# Reshaping a nanobody against ribosomal protein bS6

The starting design is a 123-residue nanobody that sits across the β-strands and neighbouring loops of its target, small ribosomal subunit protein bS6. The structures and binding changes here are all computed, and none has been confirmed by measurement.

Target sequence: MRPYEIMVILDPTLDERTVAPSLETFLNVVRKDGGSVEKVDIWGRRRLAYEIAKHAEGIYVVIDLKAEPATVSELDRQLSLNESVLRTKVMRTDKH

Starting nanobody: EVQLVESGGGLVKPGGSLRLSCAASGRTSRIYEMAWFRQAPGKEREFVSAILPFDDTFYADSVKGRFTISRDNAKNSLYLQMNSLRAEDTAVYYCAAARKVPPEFRPEDYDYWGQGTLVTVSS

The predicted pose of the binder on its target:
């Protein structure tokens, strides 16, 4: 198990109260593989450098995980397919 | 815990170019945005340019097309290439960093600041 950070930018039309519940389906991939979700940090709406799907803003979420690399790759893949997910970026946090 | 040190300022004639650098050191792993601000004498500190997660870039309207922000993550360094400089670009330029992407580009939303580097554009 290695520490990861995933930044996710979500559709700004989502109600912030539904962000954490809607992410739970994806985060269960981590838990089923024996990993753990350490933190879900919802920053709220922020400006984007250019429009993504006609949105000039997005909801930023940063998720701290401990998981196997294959589990994180699958999570990233599933997130990237969701129409409410505008962008994702995965980082390993044990390399700093 | 994060230190930012700017360099590359100086005196240049209108139409000239300068390249500013900002070296970041310390606990930089949770820095999600870096930016350049500037402050002319008697004026408030104003936003110039930022580089966001995913290497997205923002520019103030007054510098669009003339300035280019870039970053070298291996060197923990931020750059500002300034071309076609004008007298109104004269200011102290500051490097800034934030632990979260700020809602707006206001100085109070940035957590760390450098000491600044002076750029003078004059005939």
């Amino acid at each position: 198990m290695r520490p990861y950070e995933i930044m996710v930018i979500l559709d700004p039309t989502l109600d912030e109260r539904t962000v954490a519940p809607s992410l739970e389906t994806f985060l269960n991939v981590v838990r089923k593989d024996g990993g753990s979700v350490e933190k879900v940090d919802i920053w709220g709406r922020r400006r984007l450098a250019y429009e993504i799907a006609k949105h000039a803003e997005g909801i930023y979420v940063v998720i701290d995980l401990k998981a196997e690399p294959a589990t994180v790759s699958e999570l990233d893949r599933q997130l990237s397919l969701n129409e409410s997910v505008l962008r994702t970026k995965v980082m390993r946090t044990d390399k700093h | 815990e994060v230190q930012l040190v700017e360099s590359g300022g100086g005196l240049v004639k209108p139409g000239g170019s300068l390249r500013l650098s900002c070296a970041a050191s310390g606990r930089t792993s949770r820095i999600y945005e870096m930016a350049w601000f500037r402050q002319a004498p008697g004026k408030e500190r104003e936003f110039v340019s930022a580089i966001l997660p995913f290497d997205d870039t923002f520019y103030a309207d007054s510098v669009k097309g003339r300035f280019t922000i870039s970053r070298d993550n291996a060197k923990n360094s931020l750059y500002l290439q300034m071309n076609s400089l004008r007298a109104e670009d004269t200011a102290v330029y500051y490097c800034a960093a934030a632990r979260k992407v700020p809602p707006e580009f206001r100085p109070e939303d940035y957590d760390y600041w450098g000491q600044g580097t002076l750029v003078t554009v004059s005939s």

Residues are numbered sequentially along each chain, not by an antibody scheme.

All three binding loops take part. In CDR1, Arg30 forms salt bridges with target Glu5 and Asp64, while Tyr32 lies against target Glu5, Met7 and Trp43. In CDR2, Phe54 covers a patch around target Met7 and Ile9, and Asp56 pairs with target Arg87. In CDR3, Lys100 pairs with target Asp41, and Val101 rests on target Trp43 and Arg46.

Each mutant is made from the best design so far, called the working design, and compared with it. Every swap is in the binder.

## Tyr32→Ser

With Tyr32→Ser in CDR1, the modelled complex seems far more loosely bound. Tyrosine hydrogen-bonds to target Glu5 and lays its ring against target Met7 and Trp43. Serine keeps a hydroxyl but is probably too short to do either job, and the mutant cannot be placed reliably on the target. Tyr32 stays.

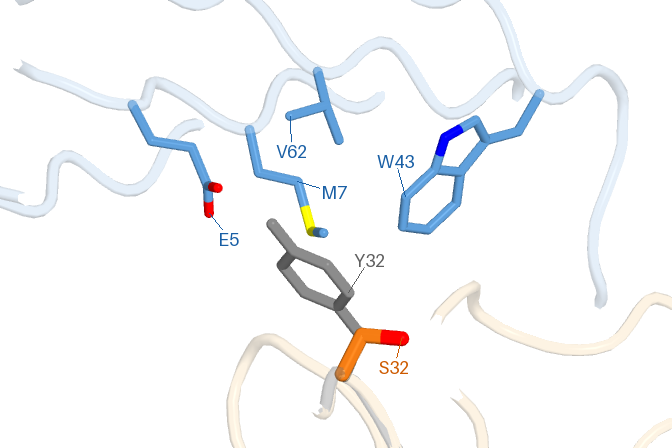
Tyr32→Ser overlaid on the earlier pose, with the old side chain in gray, the new one in orange, and target Glu5, Met7, Trp43 and Val62 in blue. Only one of the repeated predictions is pictured each time, with dashes for its possible hydrogen bonds; a bond that most other predictions lack is treated as absent in the text.

## Ser29→Arg and Arg30→Lys

The swaps are Ser29→Arg and Arg30→Lys in CDR1, and the binder's predicted hold on the target is tighter. Ser29 leans on target His96, whereas Arg29 reaches target Thr93 and forms a salt bridge with target Glu5. Lys30 preserves the bridges to target Glu5 and Asp64. Extra positive charge plausibly suits this acidic patch, though the swaps are not separated here. Both enter the working design.

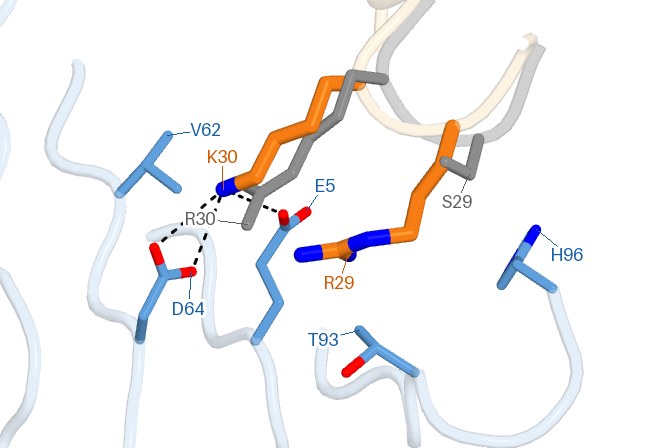
Ser29→Arg and Arg30→Lys beside target Glu5, Asp64, Thr93 and His96.

## Val101→Asp and Glu104→Trp

For the CDR3 mutant with Val101→Asp and Glu104→Trp, predicted affinity declines sharply. Val101 nestles against target Trp43 and Arg46, with a backbone hydrogen bond to the latter, while Glu104 only grazes target Arg47. No convincing bound arrangement emerges for the mutant. Burying a charge in valine's place could be costly, but the bulky tryptophan may also interfere. Neither is kept.

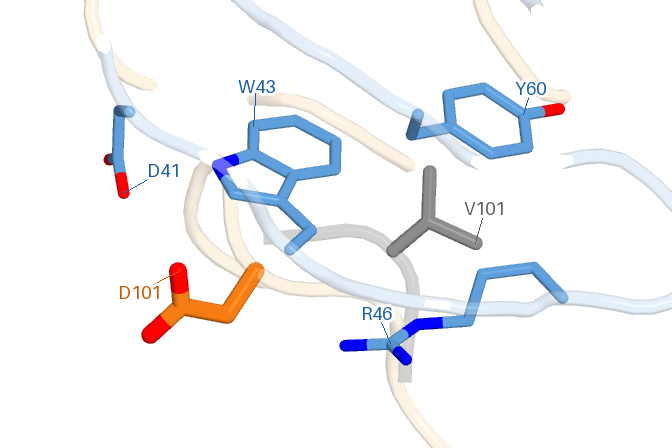
Val101→Asp overlaid on the earlier pose, with target Asp41, Trp43, Arg46 and Tyr60.

## Thr57→Met and Phe58→Met

CDR2 receives Thr57→Met and Phe58→Met, and the computed outcome for binding is an improvement. Position 57 just brushes target Ala49 before and after. Phe58 spreads over target Arg47, Leu48 and Ala49, while Met58 keeps only Ala49, and binder Asp56 gains contact with target Tyr50. Flexible methionine may let the loop settle differently against the target. Both swaps carry forward.

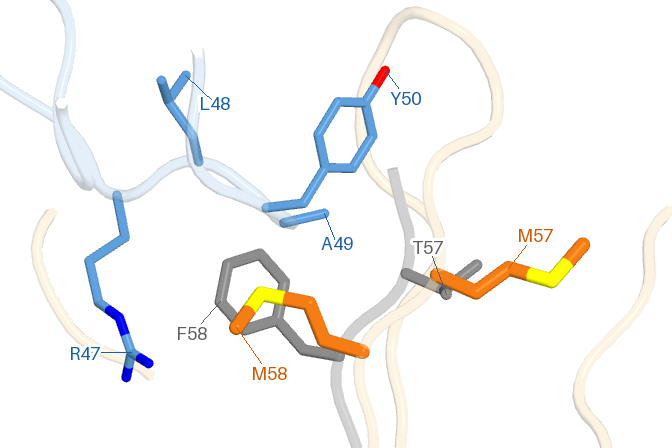
Thr57→Met and Phe58→Met beside target Arg47, Leu48, Ala49 and Tyr50.

## Met58→Leu

With Met58→Leu, the modelled complex seems about as tightly bound. Both side chains rest on target Ala49, suggesting that either medium-sized hydrophobic group can cover its methyl group. The working design keeps Met58.

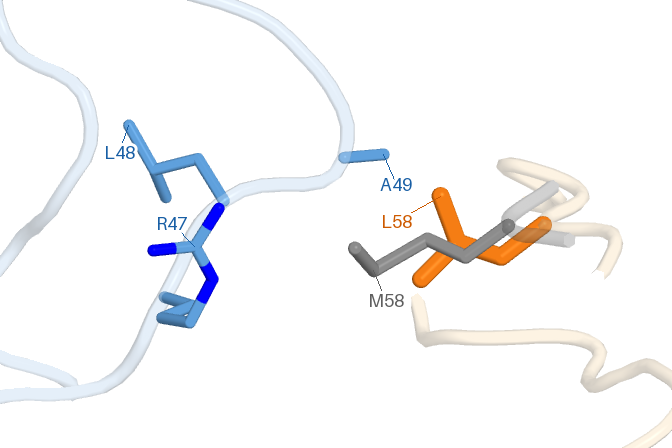
Met58→Leu beside target Arg47, Leu48 and Ala49.

## Lys30→Asn

The swap is Lys30→Asn in CDR1, and the predicted hold is looser. Lysine forms salt bridges with target Glu5 and Asp64, whereas the shorter, neutral asparagine makes no lasting contact. Losing both charge and reach is the likely cost, and Lys30 stays.

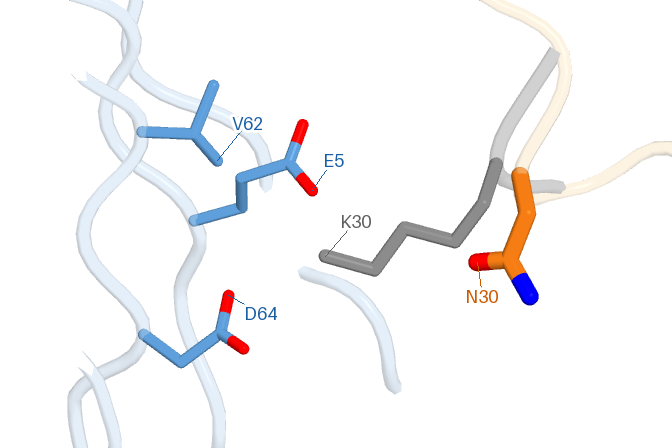
Lys30→Asn beside target Glu5, Val62 and Asp64.

## Glu33→Asp and Arg106→Tyr

For the mutant with Glu33→Asp in CDR1 and Arg106→Tyr in CDR3, predicted affinity holds roughly steady. Neither position consistently touches the target, before or after. The swaps could each be neutral or could offset one another. The working design is unchanged.

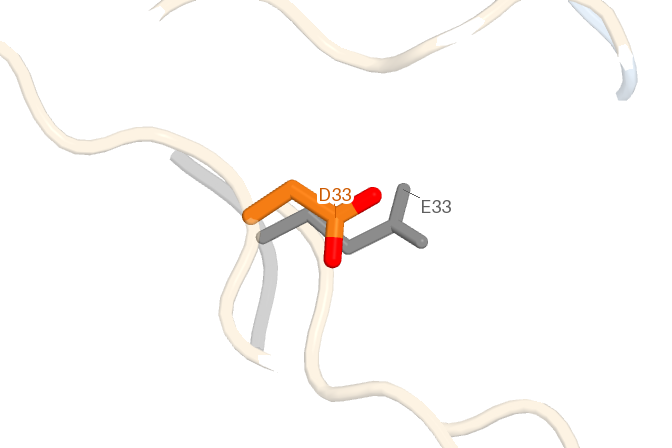
Glu33→Asp, with no target residue close enough to draw.

## Leu52→Ile and Pro102→Ala

The binder takes Leu52→Ile in CDR2 and Pro102→Ala in CDR3, and computed binding improves. Leu52 skims target Arg47 and Ala49, and Ile52 also brushes target Tyr60. Position 102 stays at the fringe of target Arg46.

The clearer change is next door, where binder Pro53 now presses against target Tyr60. Isoleucine's different branching, alanine's freer backbone or both may adjust how the loops sit. Both join the working design.

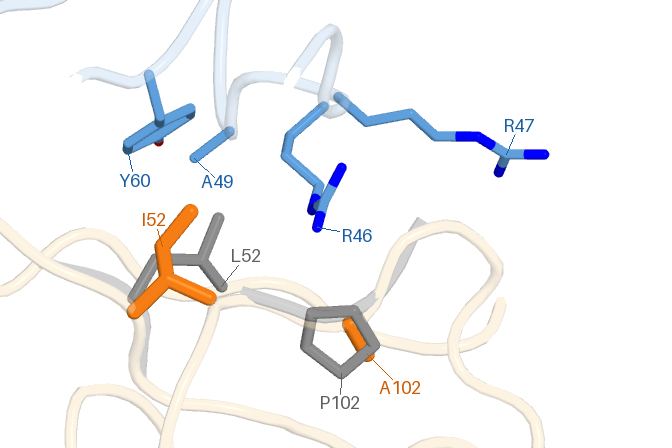
Leu52→Ile and Pro102→Ala beside target Arg46, Arg47, Ala49 and Tyr60.

## Phe54→Gln and Val101→Tyr

With Phe54→Gln in CDR2 and Val101→Tyr in CDR3, the modelled complex seems much more loosely bound. Phe54 covers target Met7, Ile9, Arg87, Thr88 and Lys89, and Val101 by now fits against target Trp43, Arg46 and Tyr60. The mutant has no dependable docking position. Glutamine puts a polar group on a partly greasy patch, and tyrosine may crowd valine's site, so either could be responsible. Both are dropped.

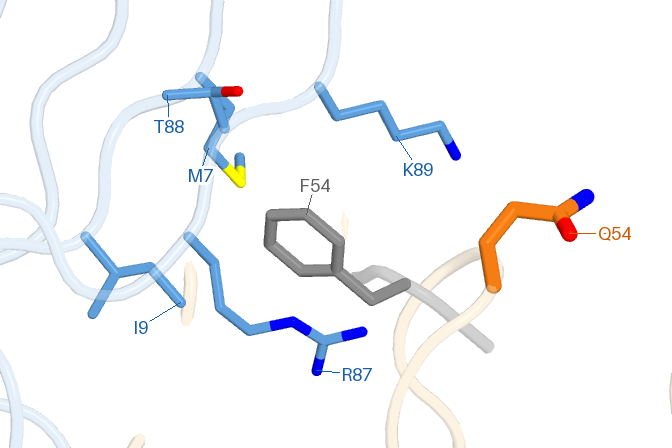
Phe54→Gln overlaid on the earlier pose, with target Met7, Ile9, Arg87, Thr88 and Lys89.

## Tyr32→Val and Met58→Phe

The swaps are Tyr32→Val and Met58→Phe, and the predicted hold is far looser. Valine lacks the hydroxyl and ring that Tyr32 presents to target Glu5, Met7 and Trp43, while phenylalanine returns a ring to the position beside target Ala49. The new contacts are too uncertain to read. The earlier serine result makes position 32 the main suspect, though this pair cannot prove it. Neither swap is kept.

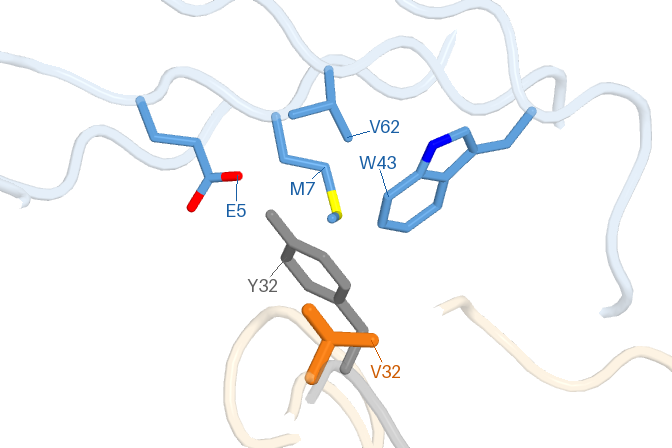
Tyr32→Val beside target Glu5, Met7, Trp43 and Val62.

## Phe54→Leu and Pro103→Asn

For the mutant with Phe54→Leu and Pro103→Asn, predicted affinity falls steeply. Leu54 still meets target Arg87 and Lys89 but loses Met7, Ile9 and Thr88. In CDR3, Pro103 sits against target Arg46, whereas Asn103 only skirts target Arg45 through Arg47.

Binder Lys100 also loses its salt bridge to target Asp41 and ends up near the like charge of target Arg46. Thinner packing and poorer charge pairing probably both contribute. The working design stands.

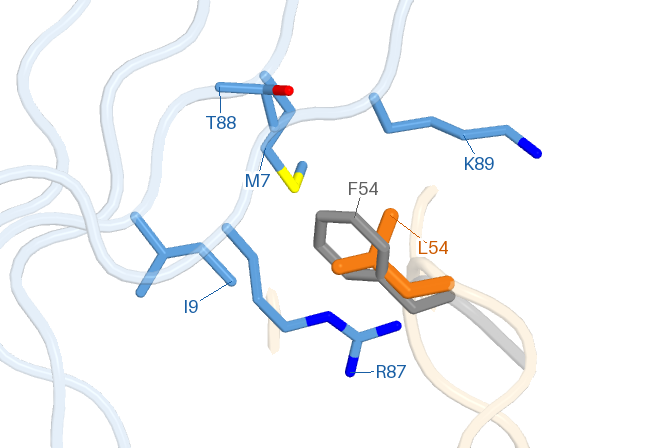
Phe54→Leu beside target Met7, Ile9, Arg87, Thr88 and Lys89.

## Met57→Thr and Met58→Phe

Met57→Thr and Met58→Phe restore the starting residues at these CDR2 positions, and the computed outcome for binding is a decline. Position 57 still only grazes target Ala49. Phe58 regains target Arg47 and Leu48, but binder Pro53 loses target Tyr60 and binder Asp56 loses target Tyr50. Broader contact at one position seems to come at the expense of the rest of the loop. Both methionines stay.

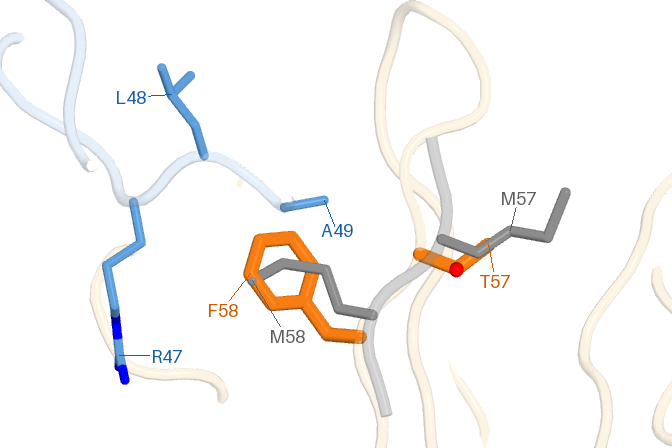
Met57→Thr and Met58→Phe beside target Arg47, Leu48 and Ala49.

## Arg29→Leu and Ile52→Leu

With Arg29→Leu and Ile52→Leu, the modelled complex seems far more loosely bound. Arg29 pairs with target Glu5 and leans on target Thr93, while Ile52 lightly touches target Arg47, Ala49 and Tyr60. The mutant finds no clear seat on the target. Leucine cannot supply the salt bridge at 29, and at 52 it may disturb the fit of CDR2. Both swaps are set aside.

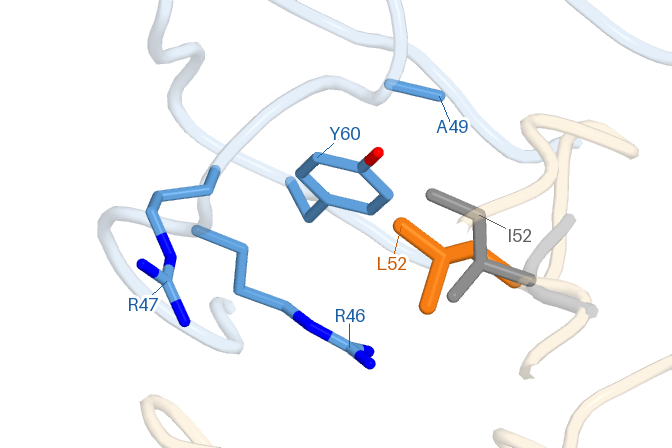
Ile52→Leu beside target Arg46, Arg47, Ala49 and Tyr60.

## Tyr32→Phe and Arg99→Trp

The swaps are Tyr32→Phe in CDR1 and Arg99→Trp in CDR3, and the predicted hold is much looser. Phenylalanine keeps the ring but cannot make tyrosine's hydrogen bond to target Glu5. Arg99 only brushes target Trp43, and a rigid tryptophan might crowd that area. With the mutant's placement unresolved and the swaps made together, the missing hydroxyl cannot take all the blame. Neither carries forward.

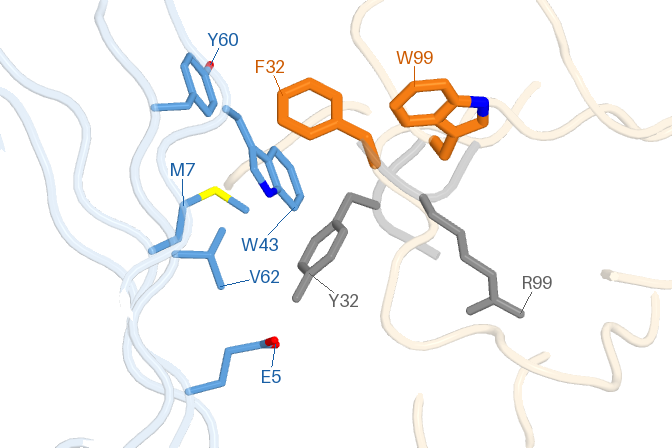
Tyr32→Phe and Arg99→Trp beside target Glu5, Met7, Trp43 and Tyr60.

## Arg29→Ser and Ala102→Pro

For the mutant with Arg29→Ser and Ala102→Pro, predicted affinity declines greatly. Ser29 gives up arginine's contacts with target Glu5 and Thr93 and finds no stable replacement. Position 102 remains marginal to target Arg46. Binder Ile52 settles onto target Ala49, but binder Pro53 leaves target Tyr60. Lost charge and a stiffer CDR3 could both matter, and Arg29 and Ala102 stay.

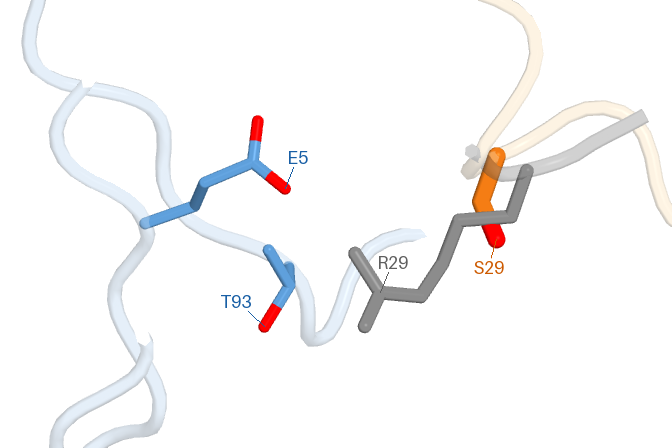
Arg29→Ser beside target Glu5 and Thr93.

## Glu33→Asp

Glu33→Asp is made alone in CDR1, and the computed outcome for binding is an improvement. Neither residue keeps steady contact with the target. Elsewhere, binder Asp56 loses target Tyr50 and binder Phe105 loses target Arg47, so the contacts do not explain the gain.

This swap made little difference alongside Arg106→Tyr, but the working design has also changed since then. Asp33 is adopted.

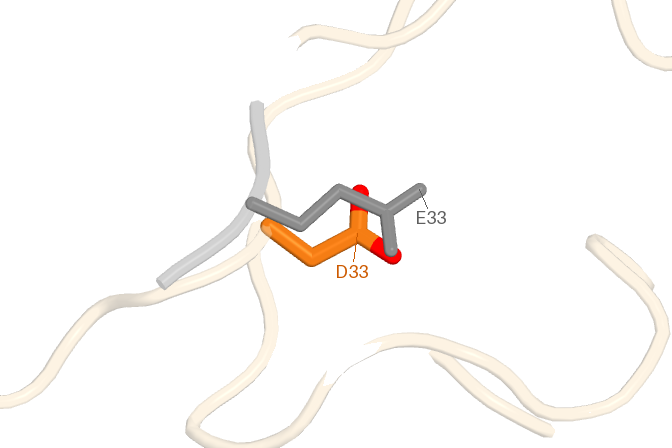
Glu33→Asp, with no target residue near enough to show.

## Pro103→Tyr

With Pro103→Tyr in CDR3, the modelled complex seems more loosely bound. Proline lies against target Arg46, whereas the larger tyrosine only glances off target Arg45 and Arg46. Proline's compact ring may both fit this surface and help shape the loop. Pro103 stays.

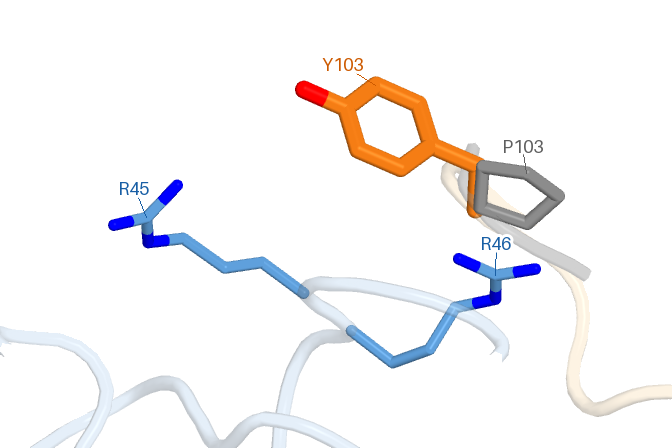
Pro103→Tyr beside target Arg45 and Arg46.

## Tyr32→Thr

The swap is Tyr32→Thr, and the predicted hold is far looser. As with serine, no trustworthy bound position emerges. Threonine's short side chain probably cannot reach target Glu5 while also covering target Met7 and Trp43. Tyr32 stays.

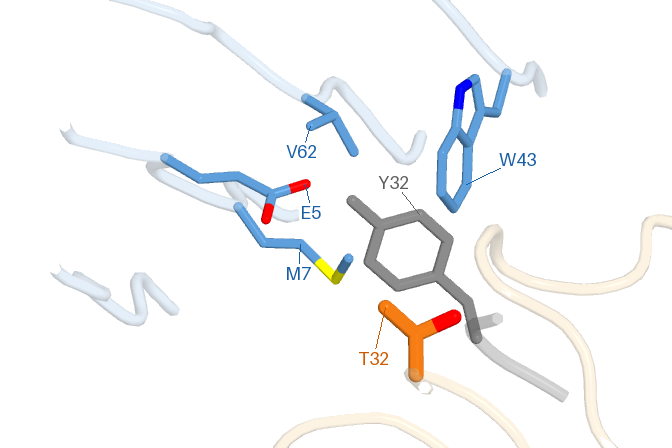
Tyr32→Thr beside target Glu5, Met7, Trp43 and Val62.

## The resulting design

The best design overall carries Ser29→Arg, Arg30→Lys, Glu33→Asp, Leu52→Ile, Thr57→Met, Phe58→Met and Pro102→Ala. It is predicted to bind far better than the starting nanobody, and its interface is modelled with confidence.

Final nanobody: EVQLVESGGGLVKPGGSLRLSCAASGRTRKIYDMAWFRQAPGKEREFVSAIIPFDDMMYADSVKGRFTISRDNAKNSLYLQMNSLRAEDTAVYYCAAARKVAPEFRPEDYDYWGQGTLVTVSS

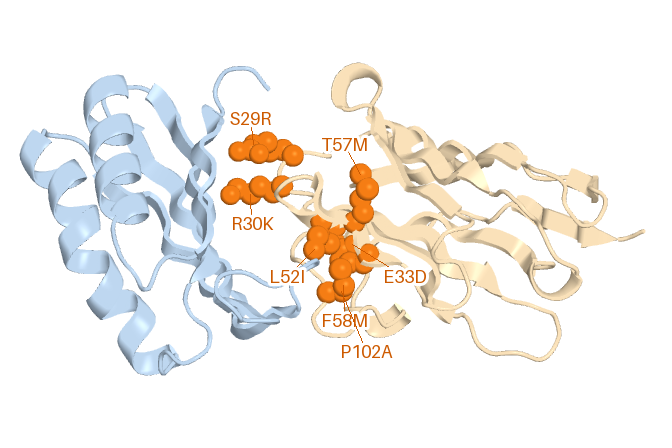
The final complex, with the target in pale blue, the binder in pale orange, and side chains that differ from the start as orange spheres.

## What bS6 wants from a binder

In CDR1, the predictions favor long, positive side chains near target Glu5 and Asp64. Lys30 bridges both. Arg29 also appears useful, although in the final model it keeps its contact with target Thr93 without the Glu5 salt bridge. Position 32 favors tyrosine, which combines a hydrogen bond to target Glu5 with a ring against target Met7 and Trp43.

In CDR2, they favor aromatic Phe54 over target Met7 and Ile9, with acidic Asp56 facing target Arg87. Methionine or leucine suits position 58. Contact between binder Pro53 and target Tyr60 tends to accompany better predicted binding, so the fit of the whole loop deserves attention.

In CDR3, the favored arrangement has positive Lys100 at target Asp41, small hydrophobic Val101 against target Trp43, Arg46 and Tyr60, and compact Pro103 on target Arg46.

The predictions argue most directly against shrinking binder Tyr32, putting a short neutral residue at 30, or replacing Pro103 with tyrosine. Paired swaps add less certain warnings against removing the charge at 29, giving up the ring at 54, or putting a charged or bulky side chain at 101.